# Minibinder substitutions against a Staphylococcus aureus lactonase family protein

The target is a beta-propeller fold lactonase family protein from Staphylococcus aureus.

Target sequence: NMTHTPSDATRVLSNTVSVAEYNDGKFEELERHLTIPENFDGDTKLAAVRLSHDQQFLYVSNRGHDSIAIFKVLDNGQHLELVTITESGGQFPRDFNIASSDDLLVCAHEQGDSVVTVFERSKETGKITLCDNTRVASEGVCVIF

Starting binder sequence: PEIVPGPELDAERVFVVRDPNTGRIIAFIFDMPDGRVVLEDVRTGEKLLLTPEEARAEVERLLRQ

In silico complex, binder last:
């Protein structure tokens, strides 16, 4: 393990994101957060991590809980604050990405009908809202039905 | 834009690696159940499956860029 292992409490908390930095041949863990609600006790795995292009928000998909956790990046990258955990709209979100316009998030799912869900992303708050076919936007494209 | 599925990851946790001099996030390191890590370069999106020692060396390389 290339990272310094923290106390026993951290070993029981799978499905975490940690902020780390590298100094003098060592990684130092600054903080750690769950990516799923504390009360979720089902099987779940971290699948994908993406950063908004301005590095103000971090997104983590949870395969099993079937959600995308949204964190605001604060204090010059030293602190993550959980904004919300949003349903991914499908089963087992395997991967997702944020469009180059930074206003759209697209998520691919591994199970069910292998649905692809599309979210509008707020650049200000980081929050994502599931689009239907009538409200998709990407680089100025919005599909209204 | 086209979504491209990444490699199958069964990660227990992820580390967001901050450059302490600039404050920028430069890499994600996924801690895998088998003791290996996947390091993703945030700038390029390149993912490498590495031993922990190799990942330290790669982070050092990224910090010098």
């Amino acid at each position: 393990n290339m990272t310094h292992t923290p106390s026993d409490a951290t070993r029981v908390l799978s499905n975490t994101v940690s902020v780390a930095e590298y100094n003098d041949g060592k990684f130092e863990e600054l903080e750690r957060h769950l990516t799923i609600p504390e009360n979720f006790d089902g099987d779940t795995k971290l699948a994908a991590v993406r950063l908004s292009h301005d590095q103000q928000f971090l997104y983590v998909s949870n395969r099993g809980h079937d959600s995308i956790a949204i964190f605001k990046v604060l204090d010059n990258g030293q602190h993550l604050e959980l904004v919300t955990i949003t349903e991914s709209g499908g089963q087992f979100p395997r991967d997702f990405n944020i469009a180059s316009s930074d206003d759209l998030l697209v998520c691919a799912h591994e199970q069910g009908d292998s649905v692809v869900t599309v979210f509008e992303r707020s650049k200000e708050t980081g929050k994502i809202t599931l689009c239907d076919n009538t409200r998709v936007a990407s680089e100025g494209v919005c599909v209204i039905f | 834009p086209e979504i491209v599925p990444g490699p199958e990851l069964d990660a227990e946790r992820v580390f967001v690696v901050r450059d302490p001099n600039t404050g920028r996030i430069i890499a994600f390191i996924f801690d895998m159940p088998d003791g290996r890590v996947v390091l993703e370069d945030v700038r390029t999106g390149e993912k490498l499956l590495l031993t922990p020692e190799e990942a330290r060396a790669e982070v050092e390389r990224l910090l010098r860029q």

All structures and outcomes here are computed predictions, and none has been confirmed by experiment.

## Design 1

The binder's loop residue Asp10 forms a salt bridge with target Lys45. What does glutamate in place of Asp10 do?

Result: Predicted affinity is about the same, and the starting binder remains the running best. The longer side chain pairs with target Arg63 instead, so one salt bridge probably just replaces another.

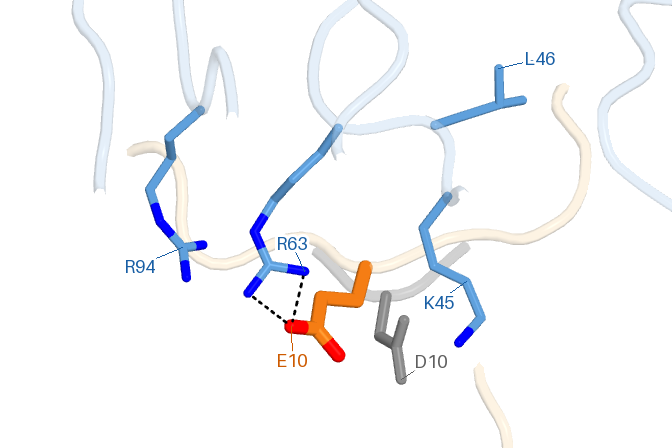
Glutamate (new, orange) in place of Asp10 (old, gray), with target Lys45, Leu46, Arg63 and Arg94 in blue. Dashes in these pictures mark polar contacts in a single prediction; the text follows the consensus of the predictions, so the two can differ.

## Design 2

Binder Glu40, on the third strand, pairs with target Arg50, while Glu60, on the helix, hydrogen-bonds to target Tyr22. How does the binder fare with leucine in place of Glu40 and asparagine in place of Glu60?

Result: It ranks far worse and is dropped. No reliable bound arrangement emerges. Losing the salt bridge or disturbing the tyrosine contact could be responsible, but the two cannot be separated.

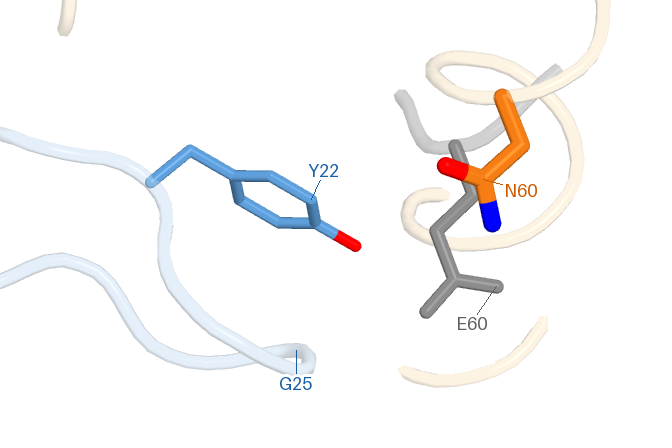
Asparagine in place of Glu60, with target Tyr22 and Gly25.

## Design 3

Binder Glu12 makes a backbone hydrogen bond with target Asn15. Arg13, on the binder's first strand, rests on target Thr16 near the positive Arg32. What follows from lysine in place of Glu12 and histidine in place of Arg13?

Result: The pair is predicted to boost binding, and this becomes the running best. Lys12 lies against target Ser14 and Lys45 and adds backbone pairing with Thr16. His13 hydrogen-bonds to Thr16 and Arg32, and binder Ala11 pairs with the backbone of target Leu46. Relieved repulsion and extended pairing are plausible causes, though neither substitution can be credited alone.

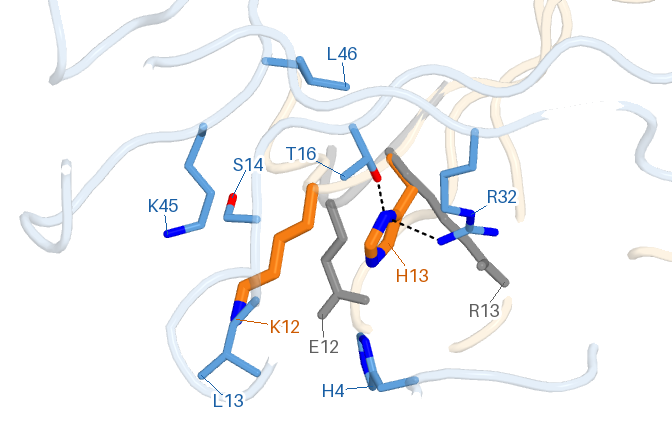
Lysine in place of Glu12 and histidine in place of Arg13, with target residues including Ser14, Thr16, Arg32 and Lys45.

## Design 4

Binder Pro1 has no lasting contact with the target, whereas helix residue Val59 touches target Tyr22 and Phe27. What happens with histidine in place of Pro1 and isoleucine in place of Val59?

Result: The ranking holds level, so design 3 stays. His1 also finds no steady partner. Ile59 loses Phe27 but keeps Tyr22, suggesting that the extra bulk adds little.

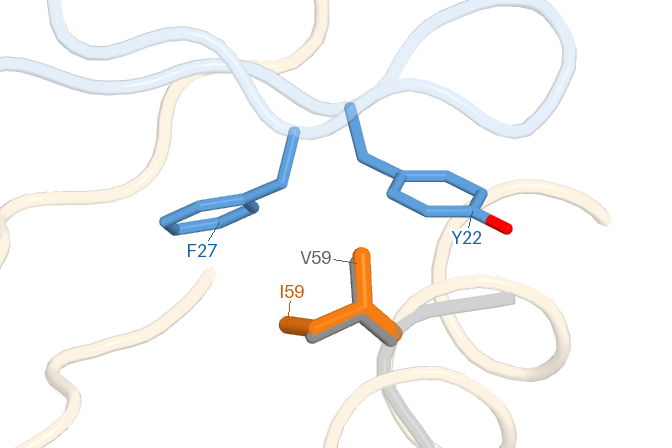
Isoleucine in place of Val59, with target Tyr22 and Phe27.

## Design 5

Binder His13 hydrogen-bonds to target Thr16 and Arg32. How does aspartate in place of His13 compare?

Result: Predicted affinity is lower, and histidine is kept. Asp13 forms a salt bridge with Arg32 and hydrogen-bonds to Thr16, but binder Lys12 loses its contact with target Lys45. The ring's fit may matter more here than an opposite charge.

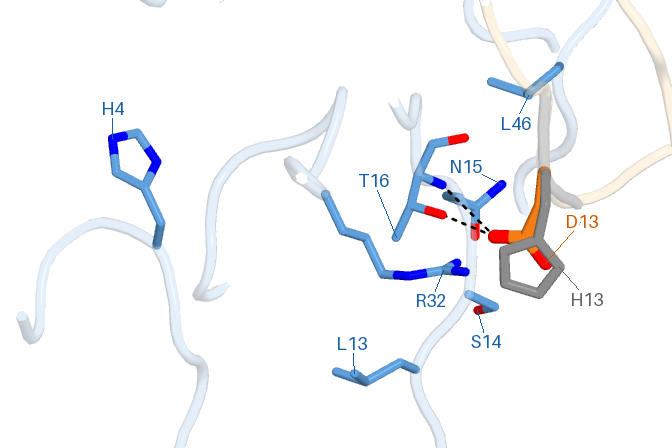
Aspartate in place of His13, with target residues including Thr16 and Arg32.

## Design 6

Phe28, on the binder's second strand, sits against target Val49 and Leu58, and binder Val59 meets target Tyr22 and Phe27. What comes of methionine in place of Phe28 and threonine in place of Val59?

Result: Predicted binding is essentially unchanged, and neither is retained. Met28 touches target Val49, Arg50 and Leu51, while Thr59 keeps both aromatic partners. Each seems to fill roughly the space its predecessor did.

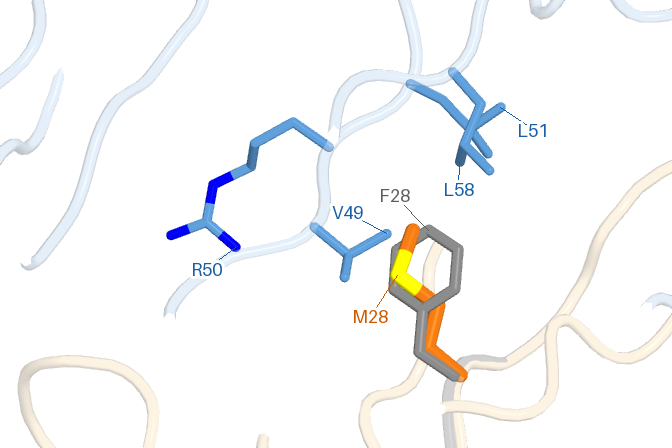
Methionine in place of Phe28, with target Val49, Arg50, Leu51 and Leu58.

## Design 7

Binder Phe28 covers the hydrophobic target residues Val49 and Leu58. What is the effect of glutamine in place of Phe28?

Result: This design ranks worse, leaving design 3 ahead. Gln28 touches Val49 and hydrogen-bonds to its backbone, but misses Leu58. Elsewhere, binder Lys12 loses target Lys45 and binder Ile25 loses target Val73. These scattered shifts do not point to a single cause.

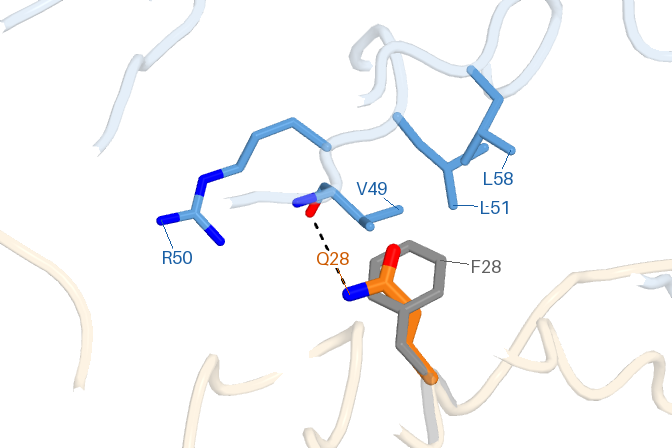
Glutamine in place of Phe28, with target Val49, Arg50, Leu51 and Leu58.

## Design 8

Glu8, in the binder's opening loop, lies close to the similarly charged target Glu110. What does proline in place of Glu8 change?

Result: Predicted affinity is higher, making this the running best. Pro8 only grazes target Leu46 and Ala47, but binder Pro7 now settles on target Ala47 and Ala48, and binder Leu9 on target Arg94. Proline removes the charge and restricts the backbone, which likely helps its neighbours seat themselves.

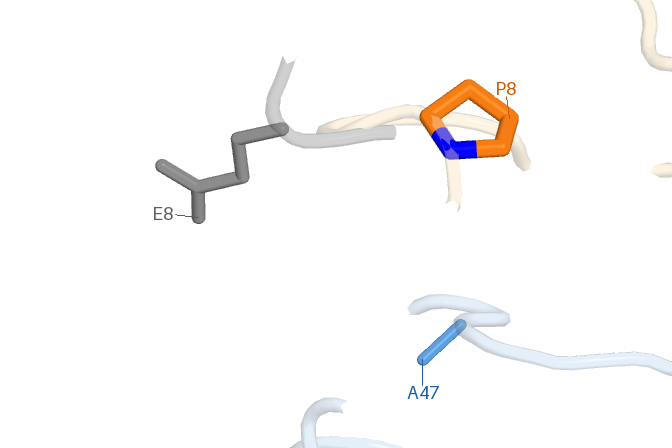
Proline in place of Glu8 beside target Ala47, with the old binder overlaid on the new pose.

## Design 9

Phe15, on the binder's first strand, touches target Ala20, and helix residue Leu63 touches target Tyr22. How do leucine in place of Phe15 and tyrosine in place of Leu63 perform?

Result: They rank about level with design 8, which stays. Leu15 reaches target Phe27 as well as Ala20, and Tyr63 adds a hydrogen bond to the backbone of Tyr22. The added contacts bring no evident gain.

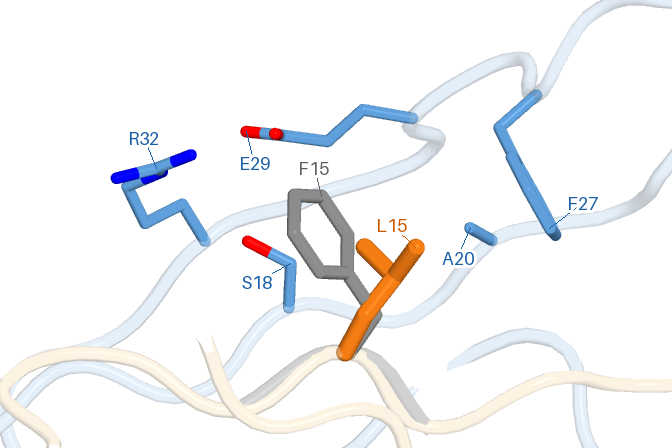
Leucine in place of Phe15, with target residues including Ser18, Ala20 and Phe27.

## Design 10

Binder Lys12 lies along target Ser14 and Lys45 and pairs with the backbone of Asn15 and Thr16. Arg56, on the binder's helix, leans on target Tyr22. What about arginine in place of Lys12 with leucine in place of Arg56?

Result: Predicted affinity hardly moves, and both are set aside. Arg12 preserves the lysine's contacts, though its charge sits near Lys45. Leu56 touches Tyr22 and Phe27, while binder Val59 loses Phe27 and binder Glu60 loses its hydrogen bond to Tyr22. Gains and losses may cancel.

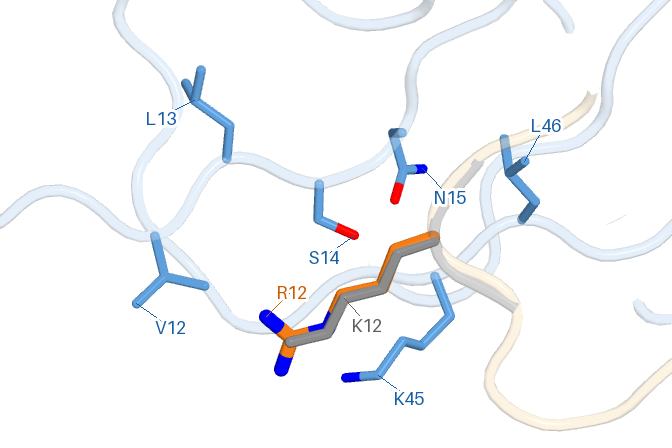
Arginine in place of Lys12, with target residues including Ser14, Asn15 and Lys45.

## Design 11

Binder Arg56 rests against target Tyr22. What does reversing its charge, with glutamate in place of Arg56, do?

Result: The ranking is much the same, and design 8 remains. Glu56 still lies on Tyr22 and also hydrogen-bonds to it. The tyrosine is uncharged, which may explain why either charge is tolerated.

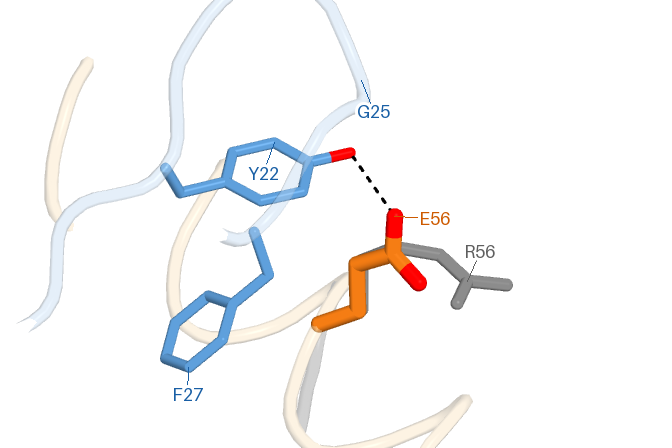
Glutamate in place of Arg56, with target Tyr22, Gly25 and Phe27.

## Design 12

Binder Pro7 contacts target Ala47, Ala48, Arg94 and Asp95. In the running best, binder His13 hydrogen-bonds to target Thr16, Ser18 and Arg32 and touches Val17. What follows from alanine in place of Pro7 and arginine in place of His13?

Result: The combination is predicted to diminish binding and is discarded. Ala7 keeps only Ala48 and a backbone hydrogen bond to Arg94. Arg13 loses the histidine's hydrogen bonds and returns a positive charge to the vicinity of Arg32, while binder Lys12 loses its backbone pairing with Thr16. Either substitution could contribute.

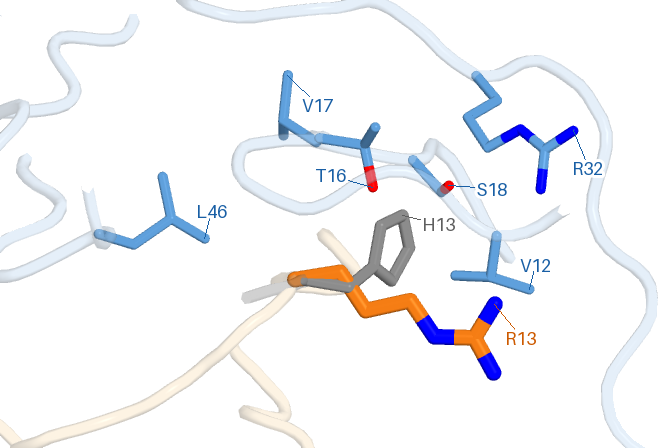
Arginine in place of His13, with target residues including Thr16, Val17, Ser18 and Arg32.

## Design 13

Pro20, in the loop after the binder's first strand, touches target Glu21. How does phenylalanine in place of Pro20 fare?

Result: Predicted affinity is similar, so proline stays. Phe20 also reaches target Asn23, and both it and binder Arg18 pair with the backbone of target Tyr22. Binder Ile25 loses its hydrogen bond to target Gln55 and binder Arg56 leaves Tyr22, perhaps offsetting the longer pairing.

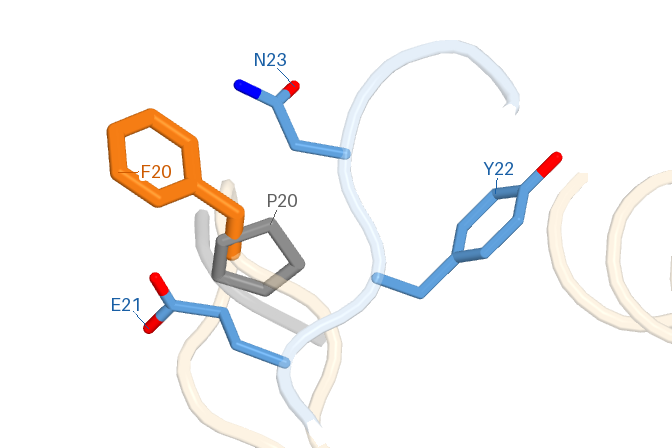
Phenylalanine in place of Pro20, with target Glu21, Tyr22 and Asn23.

## Design 14

Binder Arg56 contacts target Tyr22. What does leucine in place of Arg56 do on its own?

Result: It ranks about even and is not carried forward. Leu56 keeps Tyr22, and both it and binder Phe15 gain target Phe27, which binder Val59 loses. Coverage of that ring appears mostly to be redistributed.

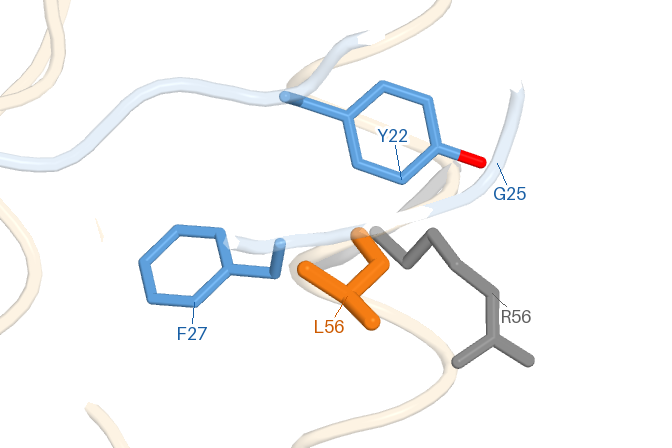
Leucine in place of Arg56, with target Tyr22, Gly25 and Phe27.

## Design 15

In the running best, binder Phe28 touches target Val49, Leu51 and Leu58. What happens with aspartate in place of Phe28?

Result: Predicted binding is little changed, and phenylalanine stays. Asp28 merely brushes Val49, while binder Phe15 and Val16 pick up contacts along the target strand. Why shedding so much hydrophobic contact costs so little is unclear.

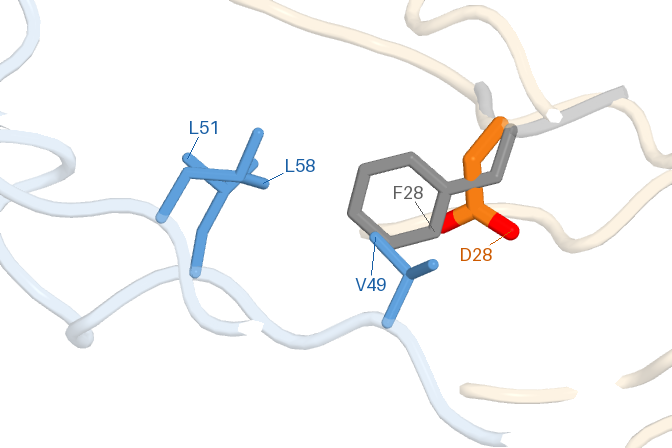
Aspartate in place of Phe28, with target Val49, Leu51 and Leu58.

## Design 16

Binder Phe28 again starts against target Val49, Leu51 and Leu58. How does glutamate in place of Phe28 compare?

Result: The ranking is comparable, and design 8 holds. Glu28 keeps Val49, and binder Val42 now touches target Leu51. The contacts do not explain why both acids are tolerated when glutamine ranked worse, although glutamine was tested before Pro8 was introduced.

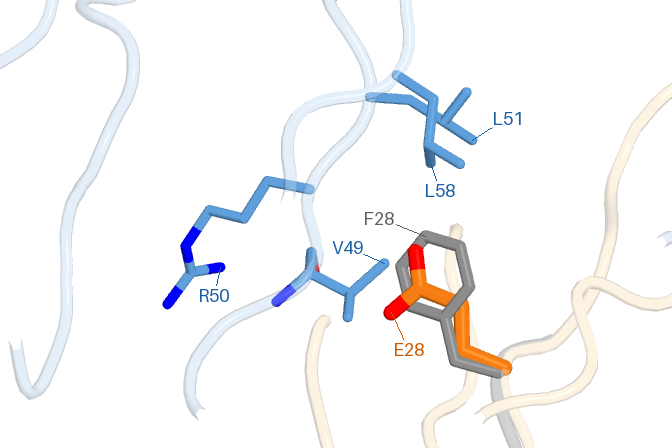
Glutamate in place of Phe28, with target Val49, Arg50, Leu51 and Leu58.

## Design 17

Binder Lys12 touches target Ser14 and Lys45 and pairs with the backbone of Asn15 and Thr16, while binder Phe15 touches target Ala20. What comes of methionine in place of Lys12 and valine in place of Phe15?

Result: Predicted affinity stays about level, and neither is adopted. Met12 reproduces the lysine's contacts, suggesting that a positive charge is unnecessary there. Val15 only skims target Ser18 and Ala20, so a large ring seems dispensable too.

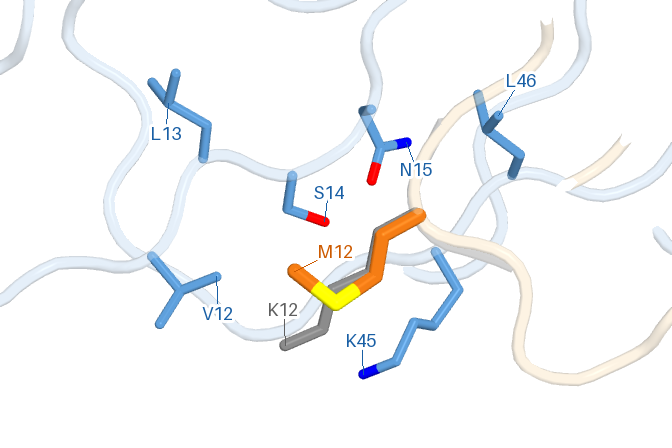
Methionine in place of Lys12, with target residues including Ser14, Asn15 and Lys45.

## What the predictions favor

Design 8 is the overall best, carrying proline in place of Glu8, lysine in place of Glu12 and histidine in place of Arg13. It ranks far better than the starting binder, and its interface is predicted with confidence.

Final binder sequence: PEIVPGPPLDAKHVFVVRDPNTGRIIAFIFDMPDGRVVLEDVRTGEKLLLTPEEARAEVERLLRQ

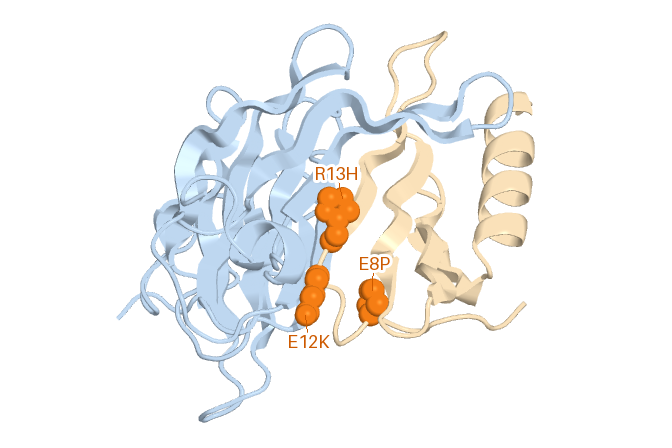
The final complex, with the target pale blue, the binder pale orange and the side chains that differ from the start as orange spheres.

The predictions favor a binder whose residues 12 to 18 pair backbone to backbone with target Asn15 to Ala20. Binder Val14 and Val16 supply hydrophobic contact with target Val17, Leu46, Val49 and Leu58, and binder Arg18 pairs with target Glu21, though these positions were never varied.

At binder position 13, histidine is favored for hydrogen bonding and packing around target Thr16, Ser18 and Arg32. Position 12 accepts long side chains, whether lysine, arginine or methionine. Proline at position 8 appears to seat binder Pro7 and Leu9 against the target around Ala47 and Arg94.

The binder's helix covers target Tyr22 and Phe27 and tolerates variety at positions 56, 59 and 63. Binder positions 10, 15 and 20 are also permissive. Position 28 gives mixed results, with nothing tried surpassing phenylalanine.

The predictions argue against aspartate at binder position 13, glutamine at 28 and, more tentatively, like charges beside target Arg32 or Glu110. Above all, they disfavor leucine at 40 combined with asparagine at 60, which removes the acids facing target Arg50 and Tyr22.